Nanobody variants against a Thermoprotei Mrr domain protein

The target is a restriction endonuclease type IV Mrr domain-containing protein from Thermoprotei.

Target sequence: MTLARVRYLQKQLIKRYGIIGKVASRYLEAGLSVRIRHPTRLGDAHIIVQGNGNRLVVEVYTSPKPLHPRDVQAVAEKAKLLNSKPVIVIYSGGRLKSRVTKEALEEATRLQVKIKRV

Starting nanobody, numbered sequentially rather than by an antibody scheme: DVQLVESGGGLVQAGGSLRLSCAASGFTISSRDMYWGRQAPGKGREWVSGIDSRDGDTYYASSVKGRFTISRDNAKNTLYLQMNNLKPEDTALYYCATDKNTAVISIKGKDYWGQGTQVTVSS

Folding the sequences together gives this model.
Amino acid sequence: MTLARVRYLQKQLIKRYGIIGKVASRYLEAGLSVRIRHPTRLGDAHIIVQGNGNRLVVEVYTSPKPLHPRDVQAVAEKAKLLNSKPVIVIYSGGRLKSRVTKEALEEATRLQVKIKRV
Amino acid sequence: DVQLVESGGGLVQAGGSLRLSCAASGFTISSRDMYWGRQAPGKGREWVSGIDSRDGDTYYASSVKGRFTISRDNAKNTLYLQMNNLKPEDTALYYCATDKNTAVISIKGKDYWGQGTQVTVSS
Repeated sequence: MTLARVRYLQKQLIKRYGIIGKVASRYLEAGLSVRIRHPTRLGDAHIIVQGNGNRLVVEVYTSPKPLHPRDVQAVAEKAKLLNSKPVIVIYSGGRLKSRVTKEALEEATRLQVKIKRV
Repeated sequence: DVQLVESGGGLVQAGGSLRLSCAASGFTISSRDMYWGRQAPGKGREWVSGIDSRDGDTYYASSVKGRFTISRDNAKNTLYLQMNNLKPEDTALYYCATDKNTAVISIKGKDYWGQGTQVTVSS
């Protein structure tokens, strides 16, 4: 697969889905497949990532408010519904990074939710 | 069933031009992202150019940008590739393609492919 196709898909995904598309394109670059804004009874899953025997539910957090334990719990429940591993990606857009409260970090550890910052 | 049939290839001197056509059946060409790829002898497949189904924006590999133009005629359900200023390194089997599954996005996903049309550029 050529580098040109990867760049094309990245541009297209950002145009269609904004920041969620940008995050999804990183998983595509790693050779994984994605579904974007997949509807569930608990709301849309931002990104479902599949490959290498794993499935992830990736939720992109863009709020200026610190990540709260309720946010972590919500992603964990959605991932459980989809038989997937939960991931939260915190996007700061090149500004001050969103803070994750101590309580949210503890909840993420307890529920095995991976938190990434970009 | 989805079918893609390419035509317009041939033998051409360096600096020359060719226009490739891709006749689509089994789907409406404006409903799917379409692209051209090529495969030179002994090499892997190379993505060449694509067109976004929603807004018609066009994209090109750096090796062909400024020389190749992708377009479509929705009334004829046909995709085109205008190739100008051809070089010997453009020699390849050219094929048009679209993704089989529009819900799952993958670089390595399955596509519908045409059988291709040969372009040979002589020095």

All structures and outcomes here are computed, not measured in an experiment.

Variant 1 changes the binder's CDR2 with I to Y at position 51 and D to Y at position 57. I51 only grazes target Y8, while D57 forms a salt bridge with target K15. In terms of predicted binding, the pair is a large step backward from the starting design, which remains the baseline. The variant cannot be placed reliably on the target. Lost charge pairing or the added bulk could be responsible.

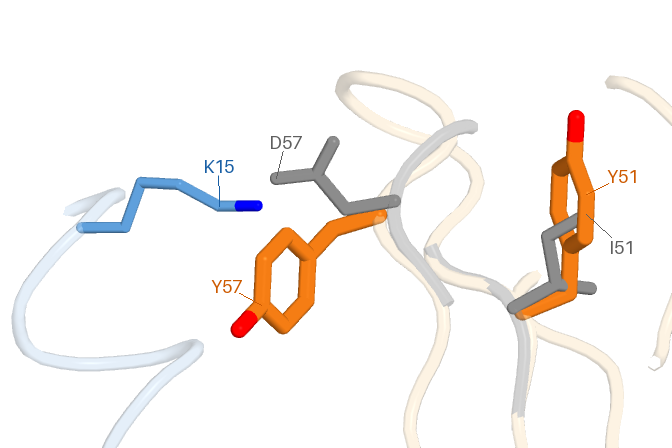
D to Y at position 57 and I to Y at position 51, laid onto the earlier pose near target K15, with old side chains gray, new ones orange and target residues blue. Dashes in these pictures mark polar contacts in a single prediction; a bond that most other predictions lack is treated as absent in the text.

Variant 2 combines R to E at position 54 with D to T at position 111. Binder R54 lies against target R16 despite their like charges, and D111 pairs with target R5. With both substitutions present, the binder's hold is predicted to stay about the same, and the baseline is kept. E54 forms a salt bridge with target R16, while T111 has no lasting target contact. A gain may offset a loss, or neither position may matter much.

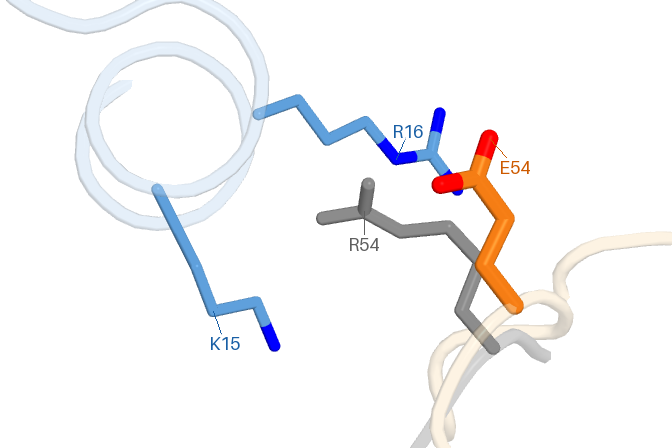
R to E at position 54, with target K15 and R16.

Variant 3 carries Y to Q at position 35 and D to W at position 55. Binder Y35 rests against target R5 and hydrogen-bonds to it, and D55 forms a salt bridge with target K15. The substitutions are expected to leave the binder bound far less tightly, and both are dropped. No dependable model of the complex emerges. Removing either an aromatic contact or an acid facing the basic target helix could explain this.

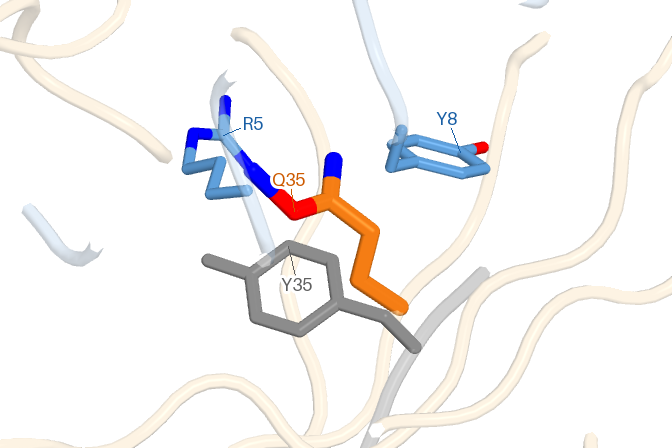
Y to Q at position 35, with target R5 and Y8.

Variant 4 alters CDR3 with I to F at position 105 and S to P at position 106. Binder I105 touches target L28 and V34 and shares a backbone hydrogen bond with V34, while S106 sits against target S33. The computed effect is strongly unfavorable, so the baseline stands. The bound arrangement is uncertain. Proline restricts the backbone and lacks an amide hydrogen, which might upset the neighboring backbone pairing, but the phenylalanine could also contribute.

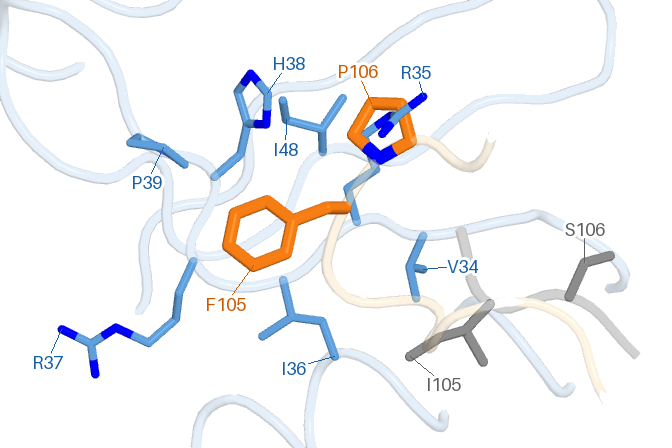
I to F at position 105 and S to P at position 106, laid onto the earlier pose beside target V34 through P39 and I48.

Variant 5 is D to Y at position 52. Binder D52 hydrogen-bonds to target Q12 and forms a salt bridge with target R16. For predicted binding, this is a major setback from the baseline and is not kept. Although no reliable complex is available to inspect, the likely reason is that a large neutral ring cannot replace a compact acid in this polar site.

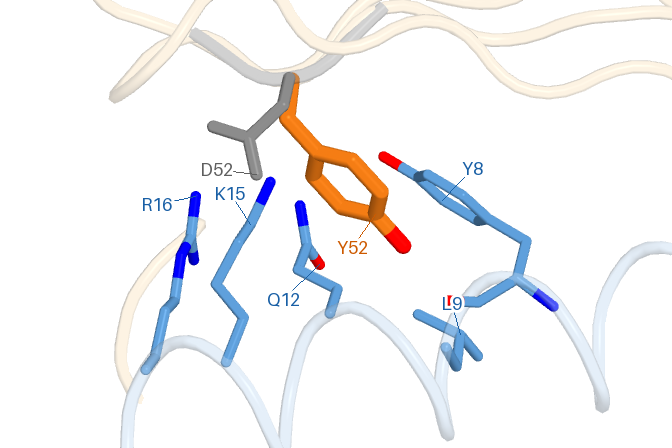
D to Y at position 52, laid onto the earlier pose near target Y8, Q12, K15 and R16.

Variant 6 pairs Y to F at position 35 with Y to R at position 59. Binder Y35 hydrogen-bonds to target R5, and Y59 lies along target Y8 and K11 with a hydrogen bond to K15. With this pair in place, the modelled grip loosens sharply, and the baseline is unchanged. The new contacts cannot be assigned. Phenylalanine lacks the hydroxyl of tyrosine, and arginine brings positive charge toward the target's lysines, so either could be costly.

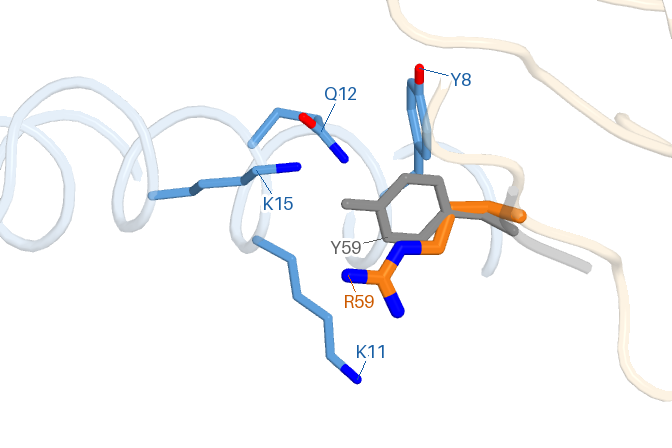
Y to R at position 59, with target Y8, K11, Q12 and K15.

Variant 7 is N to D at position 101, a CDR3 site with no consistent target contact. The substitution is predicted to leave the binder bound more tightly, and D101 enters the baseline. The aspartate only brushes target R35, so direct contact explains little. Longer-range attraction between the new negative charge and that arginine is a plausible cause.

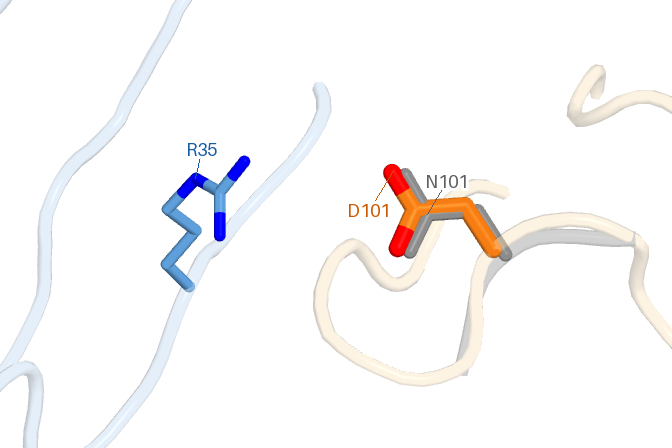
N to D at position 101, with target R35.

Variant 8 is Y to L at position 59, where the binder's tyrosine lies against target Y8 and K11. The predicted effect on the interaction is highly unfavorable, and Y59 stays. The model finds no convincing placement for this variant. Leucine keeps hydrophobic character, so the result suggests a need for the flat ring, its hydroxyl or both, which would also fit the arginine in variant 6.

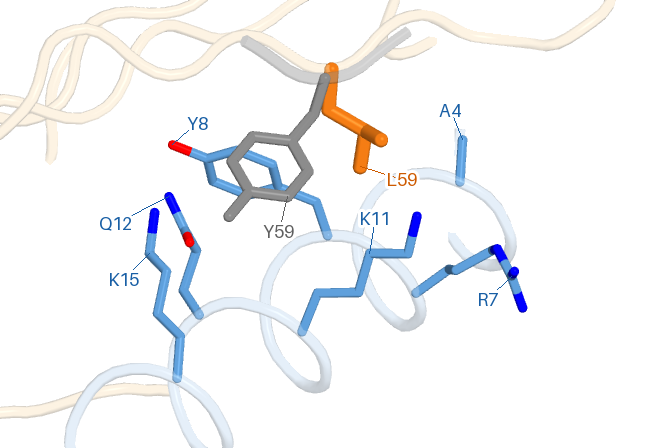
Y to L at position 59, with target Y8, K11, Q12 and K15.

Variant 9 has D to S at position 33 and I to M at position 107. Binder D33, in CDR1, hydrogen-bonds to target Q12 and pairs with target R16, while I107 nestles against target M1, V6 and L28. In computed binding, the pair falls far behind the baseline and is discarded. Its position on the target is unresolved. Loss of the acid is a reasonable suspect, but its effect cannot be separated from that of the more flexible methionine.

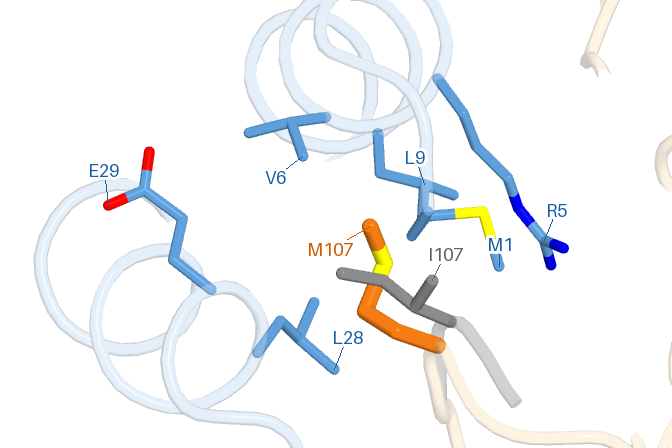
I to M at position 107, with target M1, V6, L9 and L28.

Variant 10 combines I to Y at position 105 with I to P at position 107. Binder I105 touches target L28 and pairs with the backbone of V34, and I107 contacts target M1, V6 and L28. Provided both are present, the binder's hold is expected to tighten, and they join the baseline.

Y105 keeps the backbone bond, lies against target L13, Y17, V34 and I36, and hydrogen-bonds to target R16. P107 meets target L28, G31 and L32. The backbones of binder S106 and P107 now hydrogen-bond to target R5, and S106 trades packing on target S33 for a hydrogen bond. Meanwhile, target R5 loses its packing with binder Y35 and its salt bridge with binder D111. Fuller coverage of the hydrophobic patch and the new hydrogen bonds probably outweigh those losses.

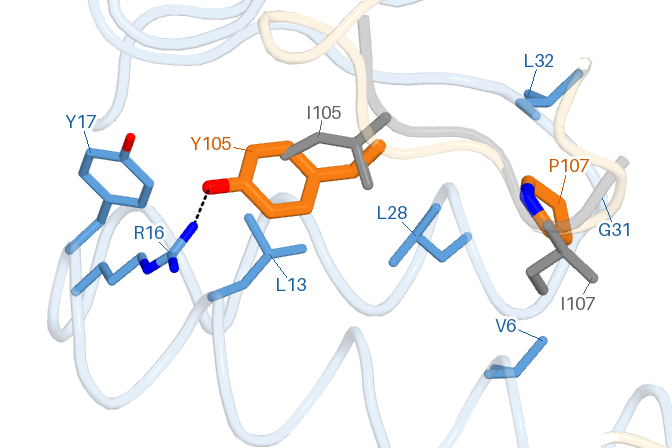
I to Y at position 105 and I to P at position 107, with target V6, L13, R16, Y17, L28, G31 and L32.

Variant 11 carries I to F at position 29 and A to E at position 103. Binder I29 has no persistent target contact, and A103 just reaches target V34 and R35. By prediction, the pair leaves the binder attached far more tightly, and this becomes the baseline. E103 forms a salt bridge with target R35, while F29 still has no regular partner on the target. The charge pair is the more evident explanation, though an indirect effect of F29 on loop shape is not excluded.

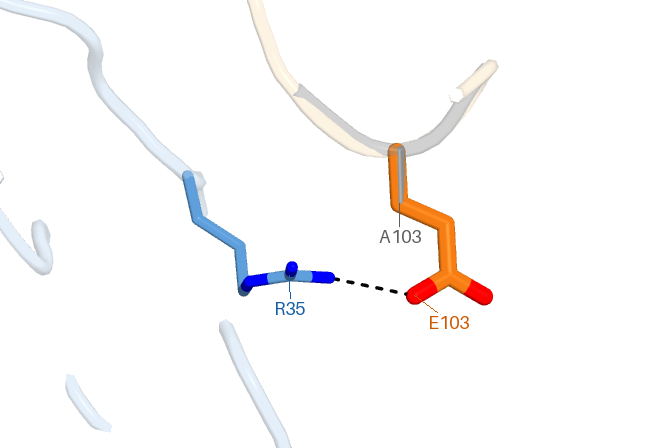
A to E at position 103, with target R35.

Variant 12 has R to E at position 54 and Y to I at position 105. Binder R54 rests on target R16, and Y105 covers target L13, Y17, V34 and I36 while hydrogen-bonding to R16. The modelled effect is very unfavorable, and neither is retained. E54 pairs with target R16, and I105 contacts target L9, L13, L28 and V34 with the backbone bond intact. However, binder D101 loses a salt bridge that it makes with target R35 in the baseline, and binder P107 leaves target L28. The new charge pair apparently cannot make up for the changes in CDR3.

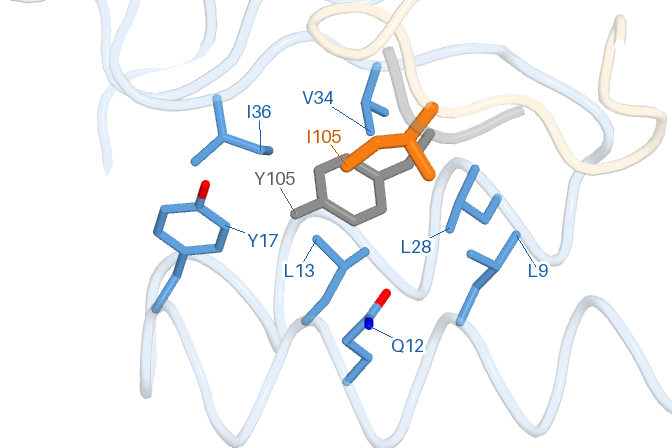
Y to I at position 105 in variant 12, with target L9, L13, Y17, L28, V34 and I36.

Variant 13 is Y to I at position 105 alone, replacing the same contacts with the target's hydrophobic patch and R16. In terms of predicted binding, it is a large step down from the baseline, so Y105 stays. I105 sits as in variant 12, without reaching target R16, Y17 or I36, and binder D101 and P107 lose the same contacts. This isolates the value of the tyrosine, whose length and hydroxyl likely help seat the whole loop.

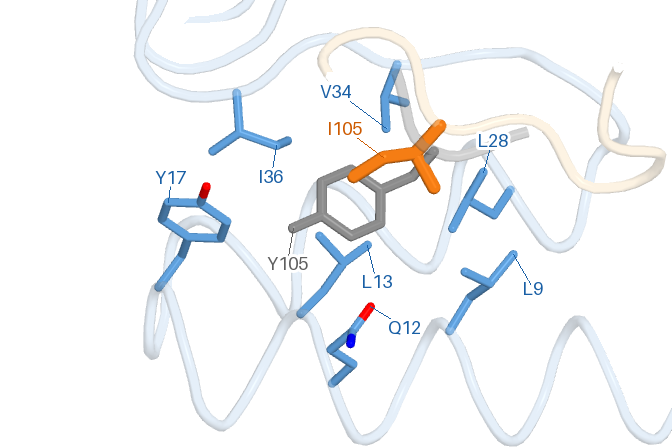
Y to I at position 105 in variant 13, with target L9, L13, Y17, L28, V34 and I36.

Variant 14 is P to Q at position 107. In the baseline, the proline touches target V6, L28, G31 and L32, and its backbone hydrogen-bonds to target R5. With glutamine present, the computed hold loosens, and the proline is kept. Q107 still touches target V6 and hydrogen-bonds to the backbone of target L28 and E29, while binder S106 gains packing against target S33. These contacts seem a poor exchange for the nonpolar fit and rigidity of proline.

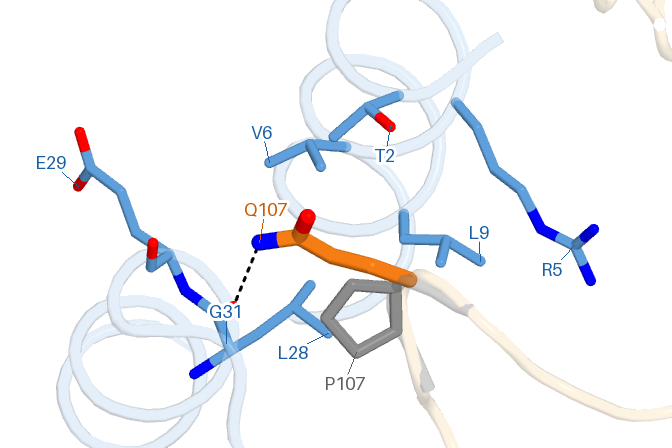
P to Q at position 107, with target R5, V6, L28, E29 and G31.

Variant 15 is P to N at position 107, replacing the same proline beside target V6, L28, G31 and L32. The substitution is expected to leave the binder less tightly bound and is not adopted. N107 contacts only target V6. Binder S106 settles against target S33 but loses its backbone bond to target R5, which pairs with binder D111 again. As with glutamine, a flexible polar side chain appears less suited to this site than a compact ring.

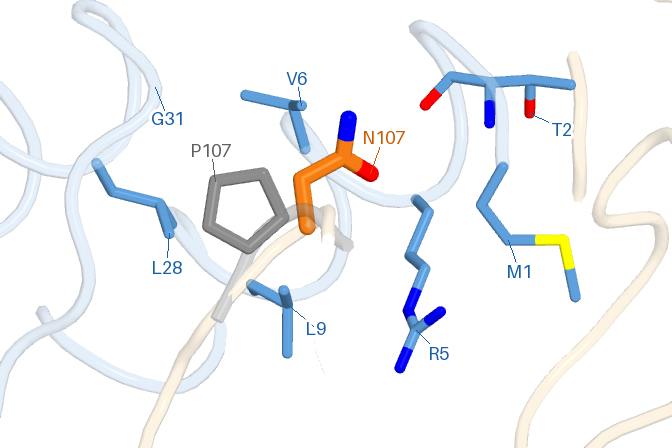
P to N at position 107, with target M1, R5, V6, L28 and G31.

Variant 16 combines D to E at position 57 with G to Y at position 109. Binder D57 pairs with target K15, and G109 makes only glancing contact with target R5. The predicted effect is favorable, and both pass into the baseline. E57 preserves the salt bridge, and Y109 lies against target R5. Aromatic rings interact well with arginine, which may explain the gain, although the longer acid could contribute too.

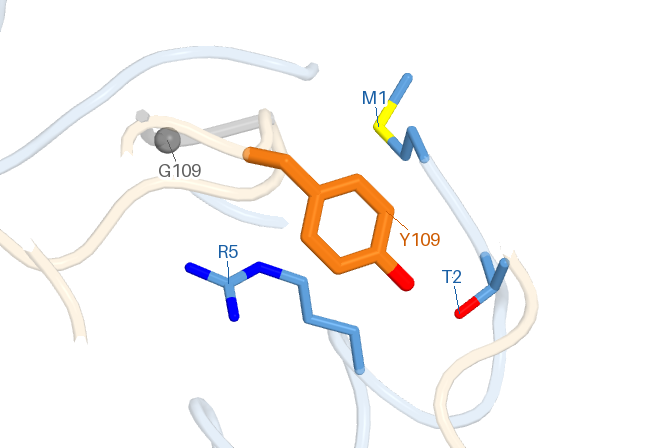
G to Y at position 109, with target M1, T2 and R5.

Variant 17 is D to W at position 52. Binder D52 now hydrogen-bonds to target Q12 and forms salt bridges with target K15 and R16. For modelled binding, this is a steep decline from the baseline, and D52 remains. No trustworthy complex results. As with tyrosine here, losing the charge and crowding the site are both plausible causes.

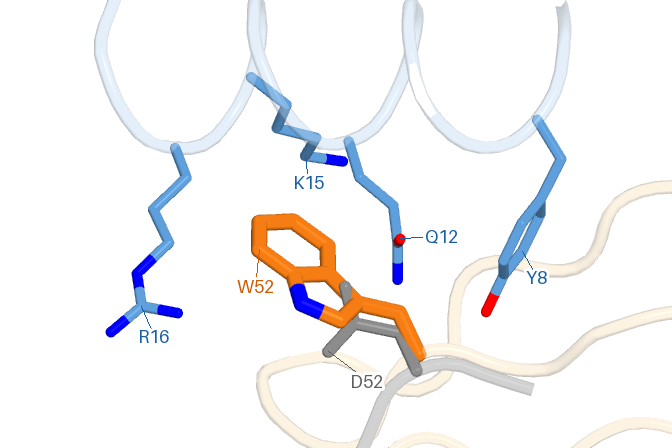
D to W at position 52, with target Y8, Q12, K15 and R16.

The best design overall is variant 16, which has a confidently modelled interface and is predicted to bind far better than the start. It carries the substituted residues F29, E57, D101, E103, Y105, P107 and Y109.

Final sequence: DVQLVESGGGLVQAGGSLRLSCAASGFTFSSRDMYWGRQAPGKGREWVSGIDSRDGETYYASSVKGRFTISRDNAKNTLYLQMNNLKPEDTALYYCATDKDTEVYSPKYKDYWGQGTQVTVSS

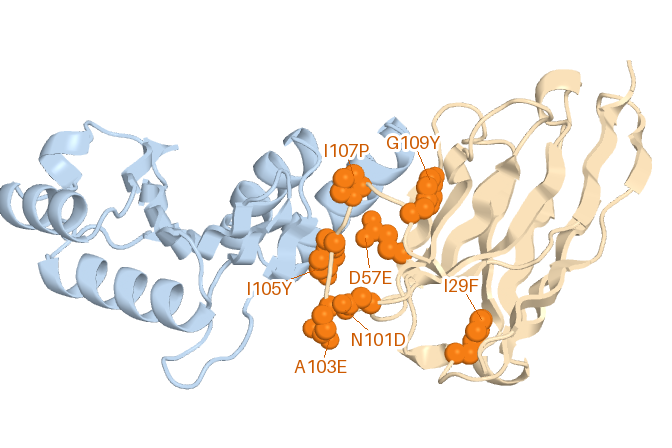
The whole final complex, with the target pale blue, the binder pale orange and side chains that differ from the start as orange spheres.

The predictions favor a binder that meets this target's basic surface with acids. Binder D33 and D52 engage target Q12 and R16, while binder D52, D55 and E57 surround target K15. Binder D99 pairs with target R5, and binder D101 with target R35. E103 arrives alongside F29 with a large predicted gain, but its salt bridge is not among the contacts of the final model, so its role is less certain.

They also favor aromatic side chains along the target helix, with framework W47 against target A4, R5 and Y8, binder Y59 against target Y8, K11 and Q12, and binder Y109 against target R5. In CDR3, tyrosine is preferred at 105, where it covers target L13, Y17 and I36 and pairs with the backbone of V34. Binder S106 and P107 add backbone hydrogen bonds to target R5, with the proline resting near target L28.

Single substitutions argue against bulky aromatics at binder position 52, leucine at 59, isoleucine at 105 and polar amides at 107. Removing the acids at 33, 55 or 57, replacing Y35, or placing proline at 106 also accompanies large predicted losses, but only in paired substitutions, so those cautions are less firm.